The target is the archaeal UPF0235 protein IH630_05350.

Target sequence: MPRARDGYTQPTTGGCLIWIDASPGASKTETTGVNQWRKALQIKIAAQPKEGEANEELVRFISEALSIPRKGIEIVSGHRSSSKVIMVPMTEERVLRIFGE

Starting minibinder sequence: SRERREYIREIAEALLDDLRDLMDMPDDESRRRNAEALYAIVESLGSEEMEAVRRAYRRASRRGDVEELIRVFYRALERALRELEEEEQ

Structure prediction before any mutation:
Amino acid sequence: MPRARDGYTQPTTGGCLIWIDASPGASKTETTGVNQWRKALQIKIAAQPKEGEANEELVRFISEALSIPRKGIEIVSGHRSSSKVIMVPMTEERVLRIFGE
Amino acid sequence: SRERREYIREIAEALLDDLRDLMDMPDDESRRRNAEALYAIVESLGSEEMEAVRRAYRRASRRGDVEELIRVFYRALERALRELEEEEQ
Repeated sequence: MPRARDGYTQPTTGGCLIWIDASPGASKTETTGVNQWRKALQIKIAAQPKEGEANEELVRFISEALSIPRKGIEIVSGHRSSSKVIMVPMTEERVLRIFGE
Repeated sequence: SRERREYIREIAEALLDDLRDLMDMPDDESRRRNAEALYAIVESLGSEEMEAVRRAYRRASRRGDVEELIRVFYRALERALRELEEEEQ
């Protein structure tokens, strides 16, 4: 049963949801912090905002950062939006250990 | 807060886009599964601004008609988004 989240992660069956505020068009893909009010992980994306390119780079970055295969990562919402929600097949604890609170 | 409400508006806009994509997807099984995933996002968001959306979705989900479910979900989100916009005026 989903509950309101207090950070940028939400545990779910089969893994963890990650709430992301993505900014395409950067020179380097990197996390830039957590927005306390949005409760979202801020990520700059080194890809143009063209459909597919920014999403593929986001998935590549997450795959590398969490050391998981790309096929295990799902963009659940926001395919064409900067406000995205993804699902990863790992615990909230492990996600927080890598990206921080 | 203003920042929180702005983010909720952005999420709602993204969900509307996602729901429009569902209307073009293949069979009803895929559409229902994806609608449920989008609804889980609304539940996790937990904002008061989305309460009417949660109520409308839950009521419609009991009927079994996935096309109506998506339509109800979409219209409830659209209304909630307009109300968020009015509060910022």

All structures and effects on binding described here are computational predictions, and none has been tested by experiment.

## Variant 1

Binder Glu6 to Asp and Leu38 to His are applied to the starting design, the current lead. Glu6, in helix 1, has no lasting target contact, while Leu38, in helix 2, rests on target strand residues Val76 and Ser77. The result is a predicted loss. The model cannot place the variant reliably, so the cause is uncertain, though a polar ring may suit Val76 less well than leucine.

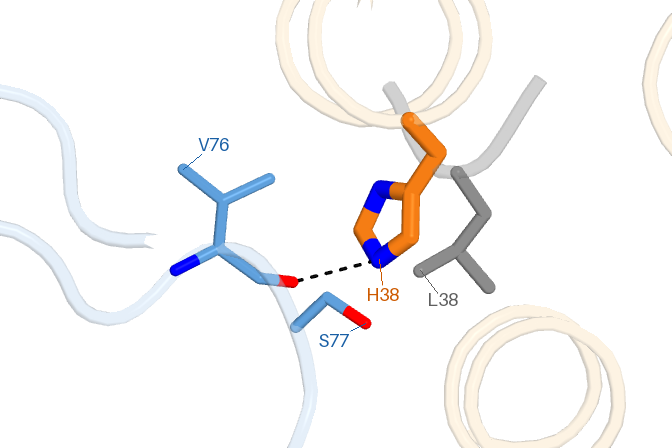
Binder Leu38 to His near target Val76 and Ser77, with the old side chain gray, the new one orange and target residues blue. These views use one predicted model apiece and draw its polar contacts as dashes; only those that persist from model to model count as bonds in the text.

## Variant 2

Binder Asp18 to Leu is paired with Glu43 to Thr. Asp18, in helix 1, hydrogen-bonds to target Ser77 and the Gly78 backbone; Glu43, in helix 2, lies against target Pro2. The variant comes out far behind in the prediction, with no dependable binding orientation. Leucine's side chain cannot form hydrogen bonds, a likely cause, although the two substitutions are not separated.

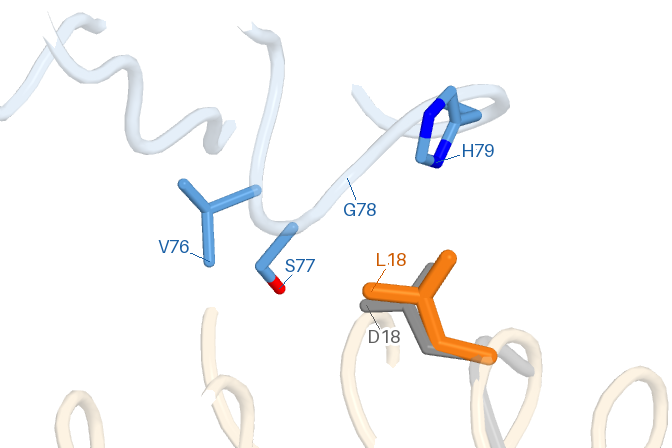
Binder Asp18 to Leu, superposed on the earlier design's pose, near target Ser77 and Gly78.

## Variant 3

Binder Asp21 to Glu lengthens a helix 1 residue that forms a salt bridge with target Arg80, and Leu38 to Met replaces the leucine on target Val76 and Ser77. Predicted binding is essentially unchanged, and neither substitution is kept. Glu21 only grazes target Arg80, as Met38 does target Val76, suggesting that these contacts tolerate some loosening.

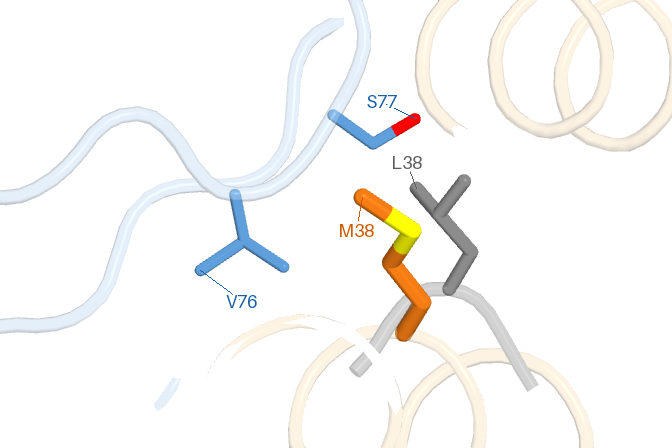
Binder Leu38 to Met beside target Val76 and Ser77.

## Variant 4

Binder Ala14 to Tyr accompanies Ile41 to Phe. Ala14, in helix 1, lightly contacts target Ser77, Gly78, Ser81 and Ser83, while Ile41, in helix 2, sits on target Trp19 and Val85. A large predicted loss follows, and the arrangement of the complex becomes uncertain. The tyrosine may crowd a space suited to alanine, but its effect cannot be distinguished from that of the phenylalanine.

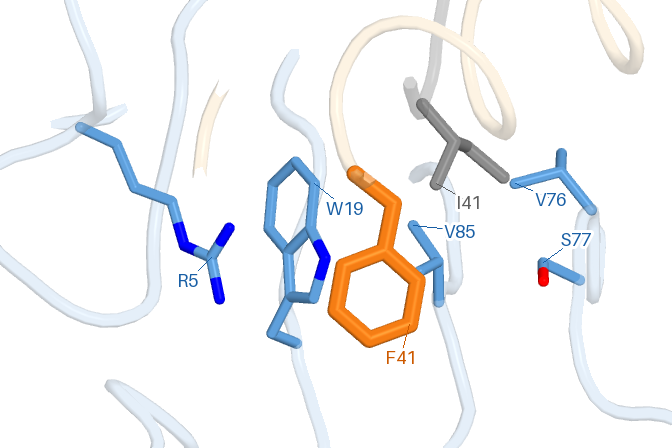
Binder Ile41 to Phe near target Trp19, Ser77 and Val85.

## Variant 5

Binder Asn34 to His and Ala40 to Leu both fall in helix 2. Asn34 has no persistent partner, and Ala40 just reaches target Pro2. This variant comes out ahead in the prediction and becomes the current lead.

His34 hydrogen-bonds to target Glu74, which also gains a salt bridge from binder Arg33, and Leu40 settles against target Thr12 and Leu17. The larger side chains appear to reach surface that their predecessors missed, and either or both may be responsible.

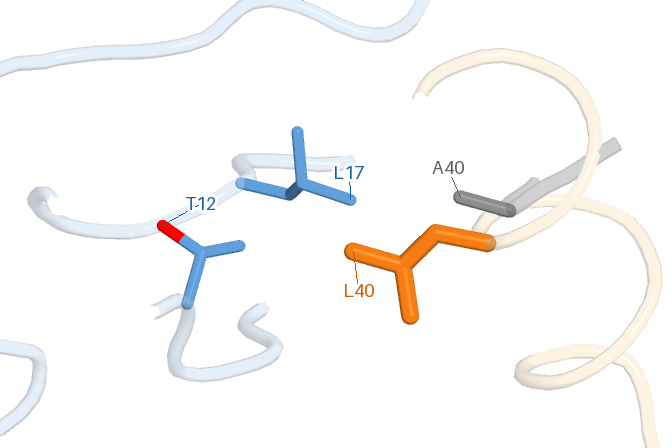
Binder Ala40 to Leu with target Thr12 and Leu17.

## Variant 6

Binder Asp17 to Trp, in helix 1, is combined with Ile41 to Trp. Asp17 brushes target Arg80, and Ile41 contacts target Trp19 and Val85. The pair produces a predicted loss.

Trp17 lies against target Arg80, and Trp41 spreads over target Trp19, Ser77, Ser83, Lys84 and Val85. However, binder Glu10 loses its salt bridge to target Arg38, and binder Leu40 shifts from target Leu17 to Trp19. The added bulk may disturb the fit more than the wider contact helps it.

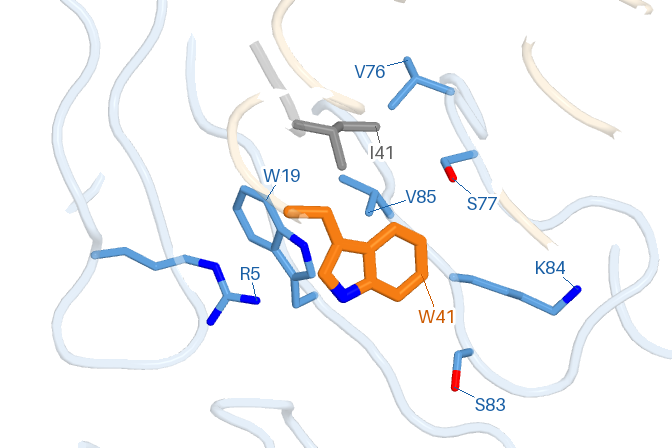
Binder Ile41 to Trp among target Trp19, Ser77, Ser83, Lys84 and Val85.

## Variant 7

Binder Tyr7 to Phe alters a helix 1 ring lying on target Arg38, while Arg33 to Gln replaces the salt-bridge partner of target Glu74. In the prediction, the variant comes out behind. Phe7 contacts both target Trp19 and Arg38, but Gln33 finds no stable partner. The missing charge pair is a plausible cause, though removal of the tyrosine hydroxyl could also matter.

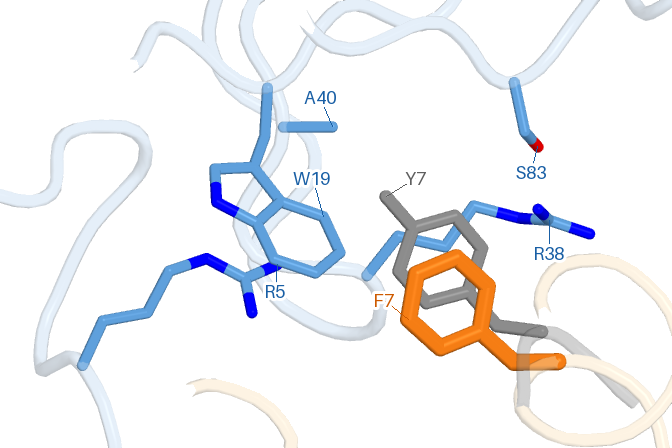
Binder Tyr7 to Phe near target Trp19 and Arg38.

## Variant 8

Binder Glu3 to Asp and Glu10 to Asp shorten two acidic side chains in helix 1. Glu3 rests on target Trp37; Glu10 forms a salt bridge with target Arg38 and a hydrogen bond with target Ser83. The outcome is a predicted loss. Neither aspartate holds a target contact, probably because the charge is preserved without the necessary reach.

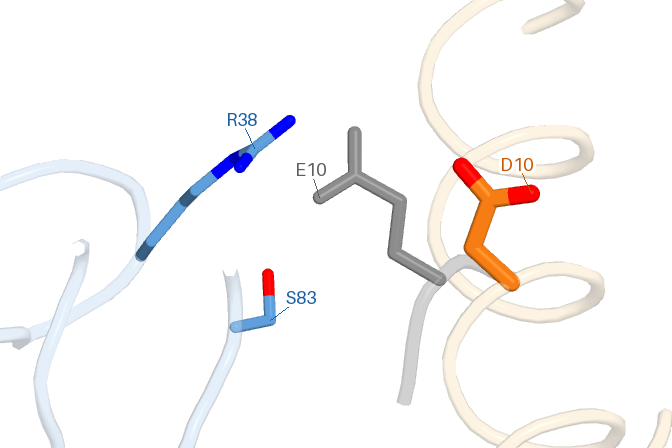
Binder Glu10 to Asp with target Arg38 and Ser83.

## Variant 9

Binder Tyr7 to Glu comes with Ser44 to Glu. Tyr7 contacts target Arg38, and Ser44, in helix 2, contacts target Trp19. The prediction is about level with the current lead, which is retained.

Glu44 forms salt bridges with target Arg5 and Lys39, whereas Glu7 scarcely meets target Arg38. Binder Glu10 loses its salt bridge to that arginine, and binder Asp18 its hydrogen bond to the target Gly78 backbone. New interactions along helix 2 may be offset by these losses along helix 1.

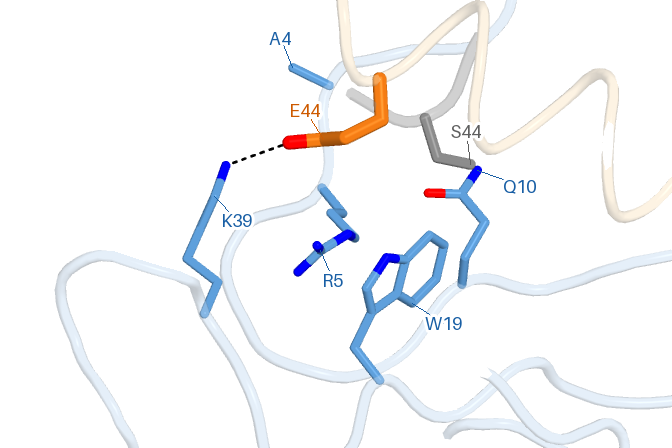
Binder Ser44 to Glu near target Arg5, Trp19 and Lys39.

## Variant 10

Binder Tyr7 to Gln removes the ring on target Arg38, and Ile41 to Trp enlarges the residue on target Trp19 and Val85. The predicted loss is large. No reliable complex emerges, so contacts cannot explain it. Trp41 also features in the loss of variant 6, which suggests a poor fit without isolating it.

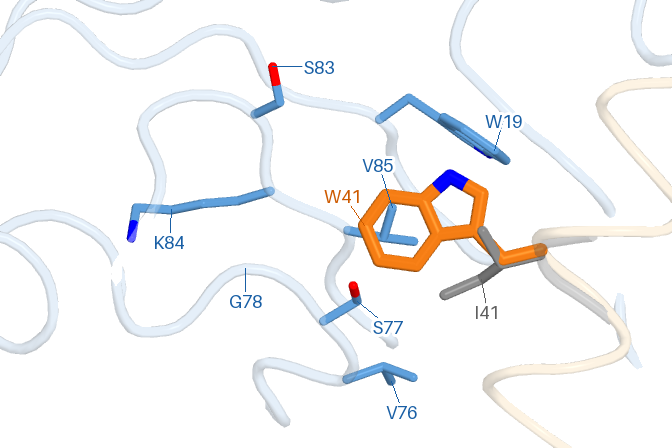
Binder Ile41 to Trp, superposed on the earlier design's pose, near target Trp19, Ser83 and Val85.

## Variant 11

Binder Glu3 to Lys reverses the charge beside target Trp37, and Glu10 to Tyr replaces the partner of target Arg38 and Ser83. There is little predicted change, and the substitutions are not carried forward. Lys3 only skims target Trp37, while Tyr10 hydrogen-bonds to target Ser81. That bond, with new contacts from binder Glu36 to target Thr13 and binder Ala37 to target Leu17, may compensate for what is lost.

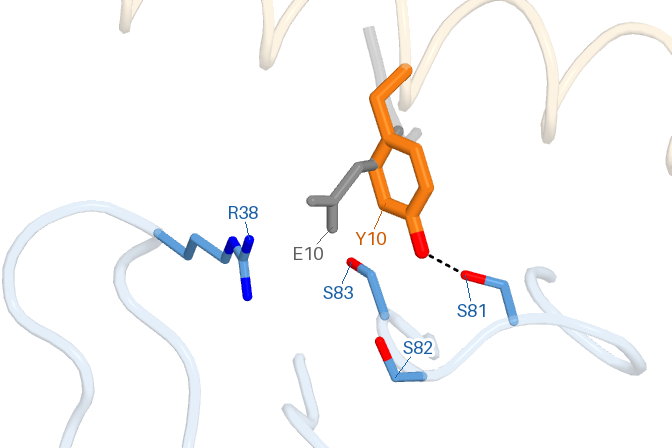
Binder Glu10 to Tyr near target Arg38, Ser81 and Ser83.

## Variant 12

Binder Ile11 to Leu is joined by Ser44 to Ala. Ile11, in helix 1, has marginal contact with target Trp19 and Ser83, and Ser44 lies against the same tryptophan. The variant comes out behind in the prediction. Both new side chains rest on target Trp19, and Leu11 also on target Ser83, so the contacts offer no clear explanation.

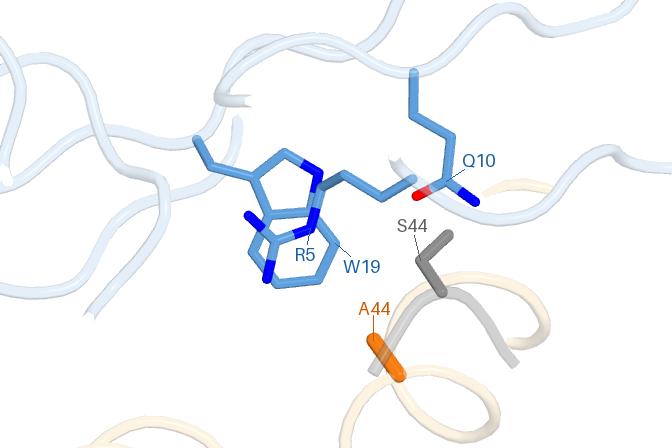
Binder Ser44 to Ala with target Arg5, Gln10 and Trp19.

## Variant 13

Binder Ala37 to Val and Ile41 to Arg lie one turn apart in helix 2. Ala37 contacts target Val76, and Ile41 contacts target Trp19 and Val85. Together they give a large predicted gain, and the variant becomes the current lead.

Val37 spans target Leu17 and Val76. Arg41 keeps contact with target Val85 and hydrogen-bonds to target Ser77 and Ser83, including the Ser83 backbone. Arginine plausibly suits this mixed surface because its aliphatic stem covers the valine while its guanidinium group reaches the polar groups, although Val37 may share the credit. The gain comes despite binder Arg33 losing its salt bridge to target Glu74 and binder Leu40 leaving target Leu17.

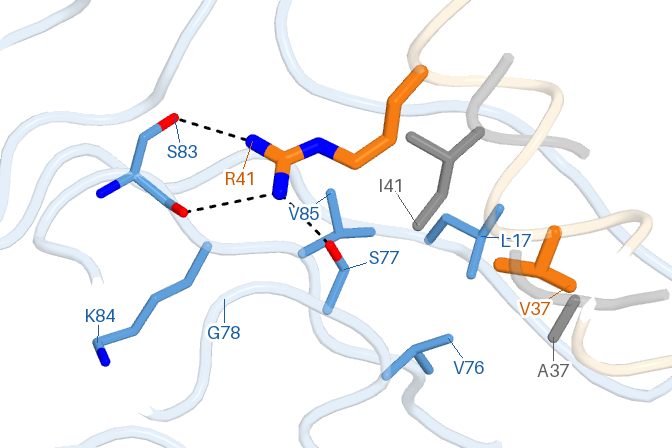
Binder Ile41 to Arg and Ala37 to Val with target Leu17, Val76, Ser77, Ser83 and Val85.

## Variant 14

Binder Arg33 to Tyr is paired with Arg41 to Lys. Arg33 now has no consistent partner, whereas Arg41 engages target Ser77, Ser83 and Val85. This variant comes out far behind in the prediction. Tyr33 merely brushes target Thr12 and Met87, and Lys41 lies on target Trp19 without bonding to the serines. Positive charge alone thus seems insufficient; lysine lacks arginine's broad, planar array of hydrogen-bond donors.

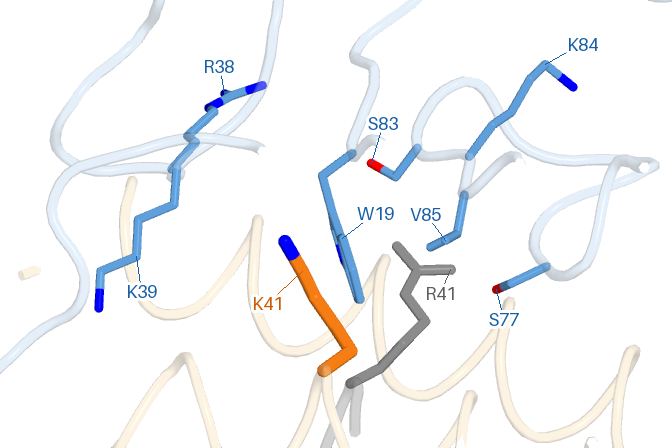
Binder Arg41 to Lys near target Trp19, Ser77, Ser83 and Val85.

## Variant 15

Binder Leu38 to Phe replaces a residue resting on target Ser77, and Arg41 to Tyr replaces the one hydrogen-bonded to target Ser77 and Ser83. A large predicted loss results. Phe38 retains only slight contact with target Ser77, and Tyr41 sits on target Trp19 and Val85. Its hydroxyl does not reproduce arginine's hydrogen bonds, and new packing elsewhere along helix 2 apparently cannot make up the difference.

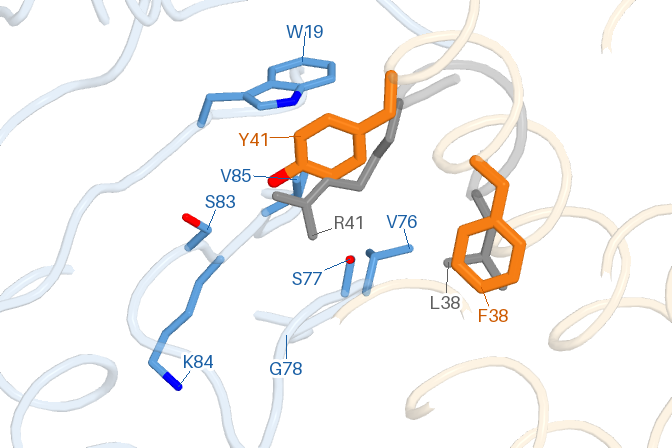
Binder Arg41 to Tyr and Leu38 to Phe near target Trp19, Ser77, Ser83 and Val85.

## Variant 16

Binder Asp18 to Glu accompanies Arg41 to Phe. Asp18 hydrogen-bonds to target Ser77 and the Gly78 backbone, and Arg41 to target Ser77 and Ser83. In the prediction, the pair comes out far behind. Glu18 keeps the backbone bond, and Phe41 covers target Trp19, Ser83 and Val85, but neither hydrogen-bonds to the serines. Covering this patch appears to be worth less than satisfying its polar groups.

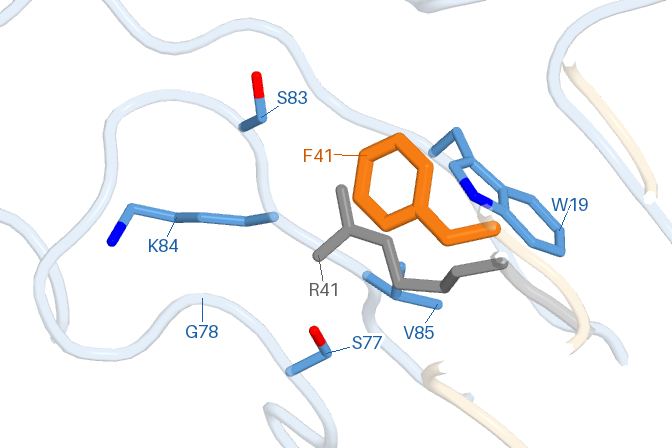
Binder Arg41 to Phe among target Trp19, Ser77, Ser83 and Val85.

## Variant 17

Binder Arg4 to Val and Glu10 to Asp both affect helix 1. In the current lead, Arg4 lies on target Trp37, and Glu10 hydrogen-bonds to target Ser81 and Ser82. Predicted binding stays about the same, and neither substitution is adopted. Val4 still contacts target Trp37, while Asp10 disengages. The bonds from Glu10 to this loop therefore seem dispensable here, which cautions against blaming Asp10 alone for the loss in variant 8.

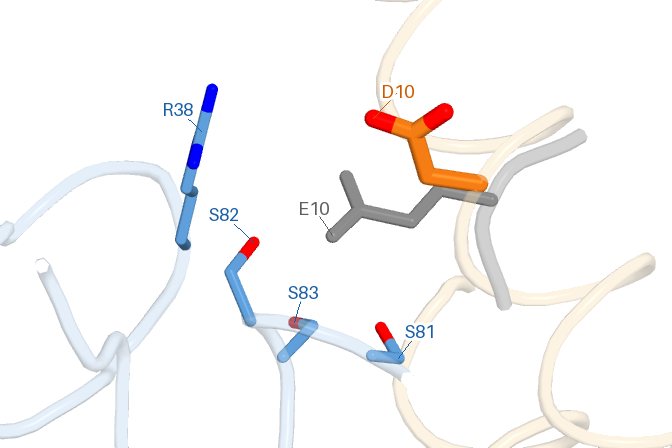
Binder Glu10 to Asp near target Arg38, Ser81, Ser82 and Ser83.

## Variant 18

Binder Glu3 to Arg is combined with Ser44 to Glu. Glu3 now only grazes target Trp37, and Ser44 hydrogen-bonds to target Arg5. The result is a predicted gain, and both substitutions enter the current lead.

Arg3 lies against target Trp37 in place of binder Arg4. Glu44 rests on target Arg5 and Trp19, forming a salt bridge with the first and a hydrogen bond with the second. A carboxylate plausibly suits this pairing of a positive charge and an indole NH. Glu44 brings no net gain in variant 9, however, so its value may depend on context, or Arg3 may supply the benefit.

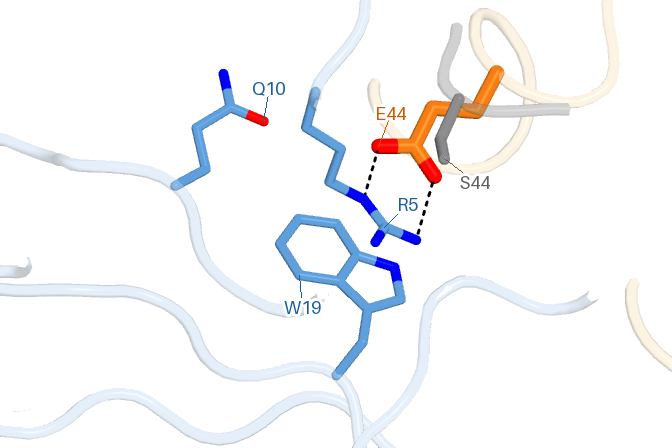
Binder Ser44 to Glu with target Arg5, Gln10 and Trp19.

## Resulting design

Variant 18 is the best design overall and comes out far ahead of the start in the prediction, with a confidently modeled interface. It carries Glu3 to Arg, Asn34 to His, Ala37 to Val, Ala40 to Leu, Ile41 to Arg and Ser44 to Glu.

Final sequence: SRRRREYIREIAEALLDDLRDLMDMPDDESRRRHAEVLYLRVEELGSEEMEAVRRAYRRASRRGDVEELIRVFYRALERALRELEEEEQ

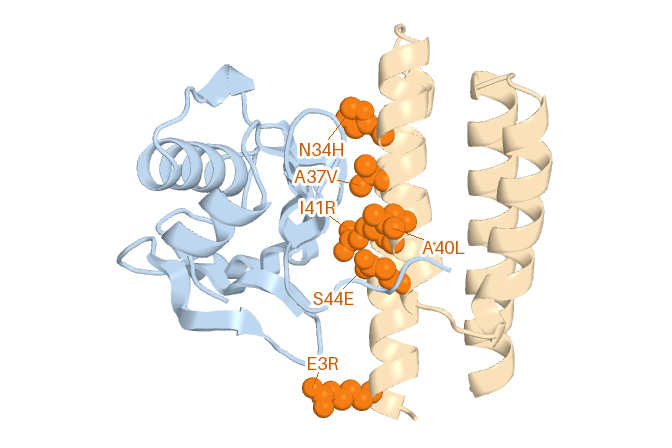
The whole final complex, with the target pale blue, the binder pale orange and side chains that differ from the start shown as orange spheres.

## What the predictions favor

The clearest preference is for arginine at binder position 41, hydrogen-bonding to target Ser77 and Ser83 while covering Val85. Around it, the predictions favor aliphatic binder side chains: Val37 on target Leu17 and Val76, Leu38 on target Ser77, and Leu40 on target Trp19. Polar binder residues flank these, with Arg33 and His34 facing target Glu74, and Glu44 facing target Arg5 and Trp19.

On helix 1, the favored design keeps Asp18 bonded to target Ser77 and the Gly78 backbone, and places Arg3 and Tyr7 against the target loop containing Trp37 and Arg38. Acidic binder residues meet target Arg38 from position 10 and target Arg80 from positions 17 and 21, though positions 10 and 21 tolerate some change.

Because the substitutions come in pairs, individual preferences remain inferences. With that limit, the predictions argue against lysine or an aromatic ring at binder position 41 and, more tentatively, against a bulky residue at 14, a nonpolar one at 18, or a ring at 38.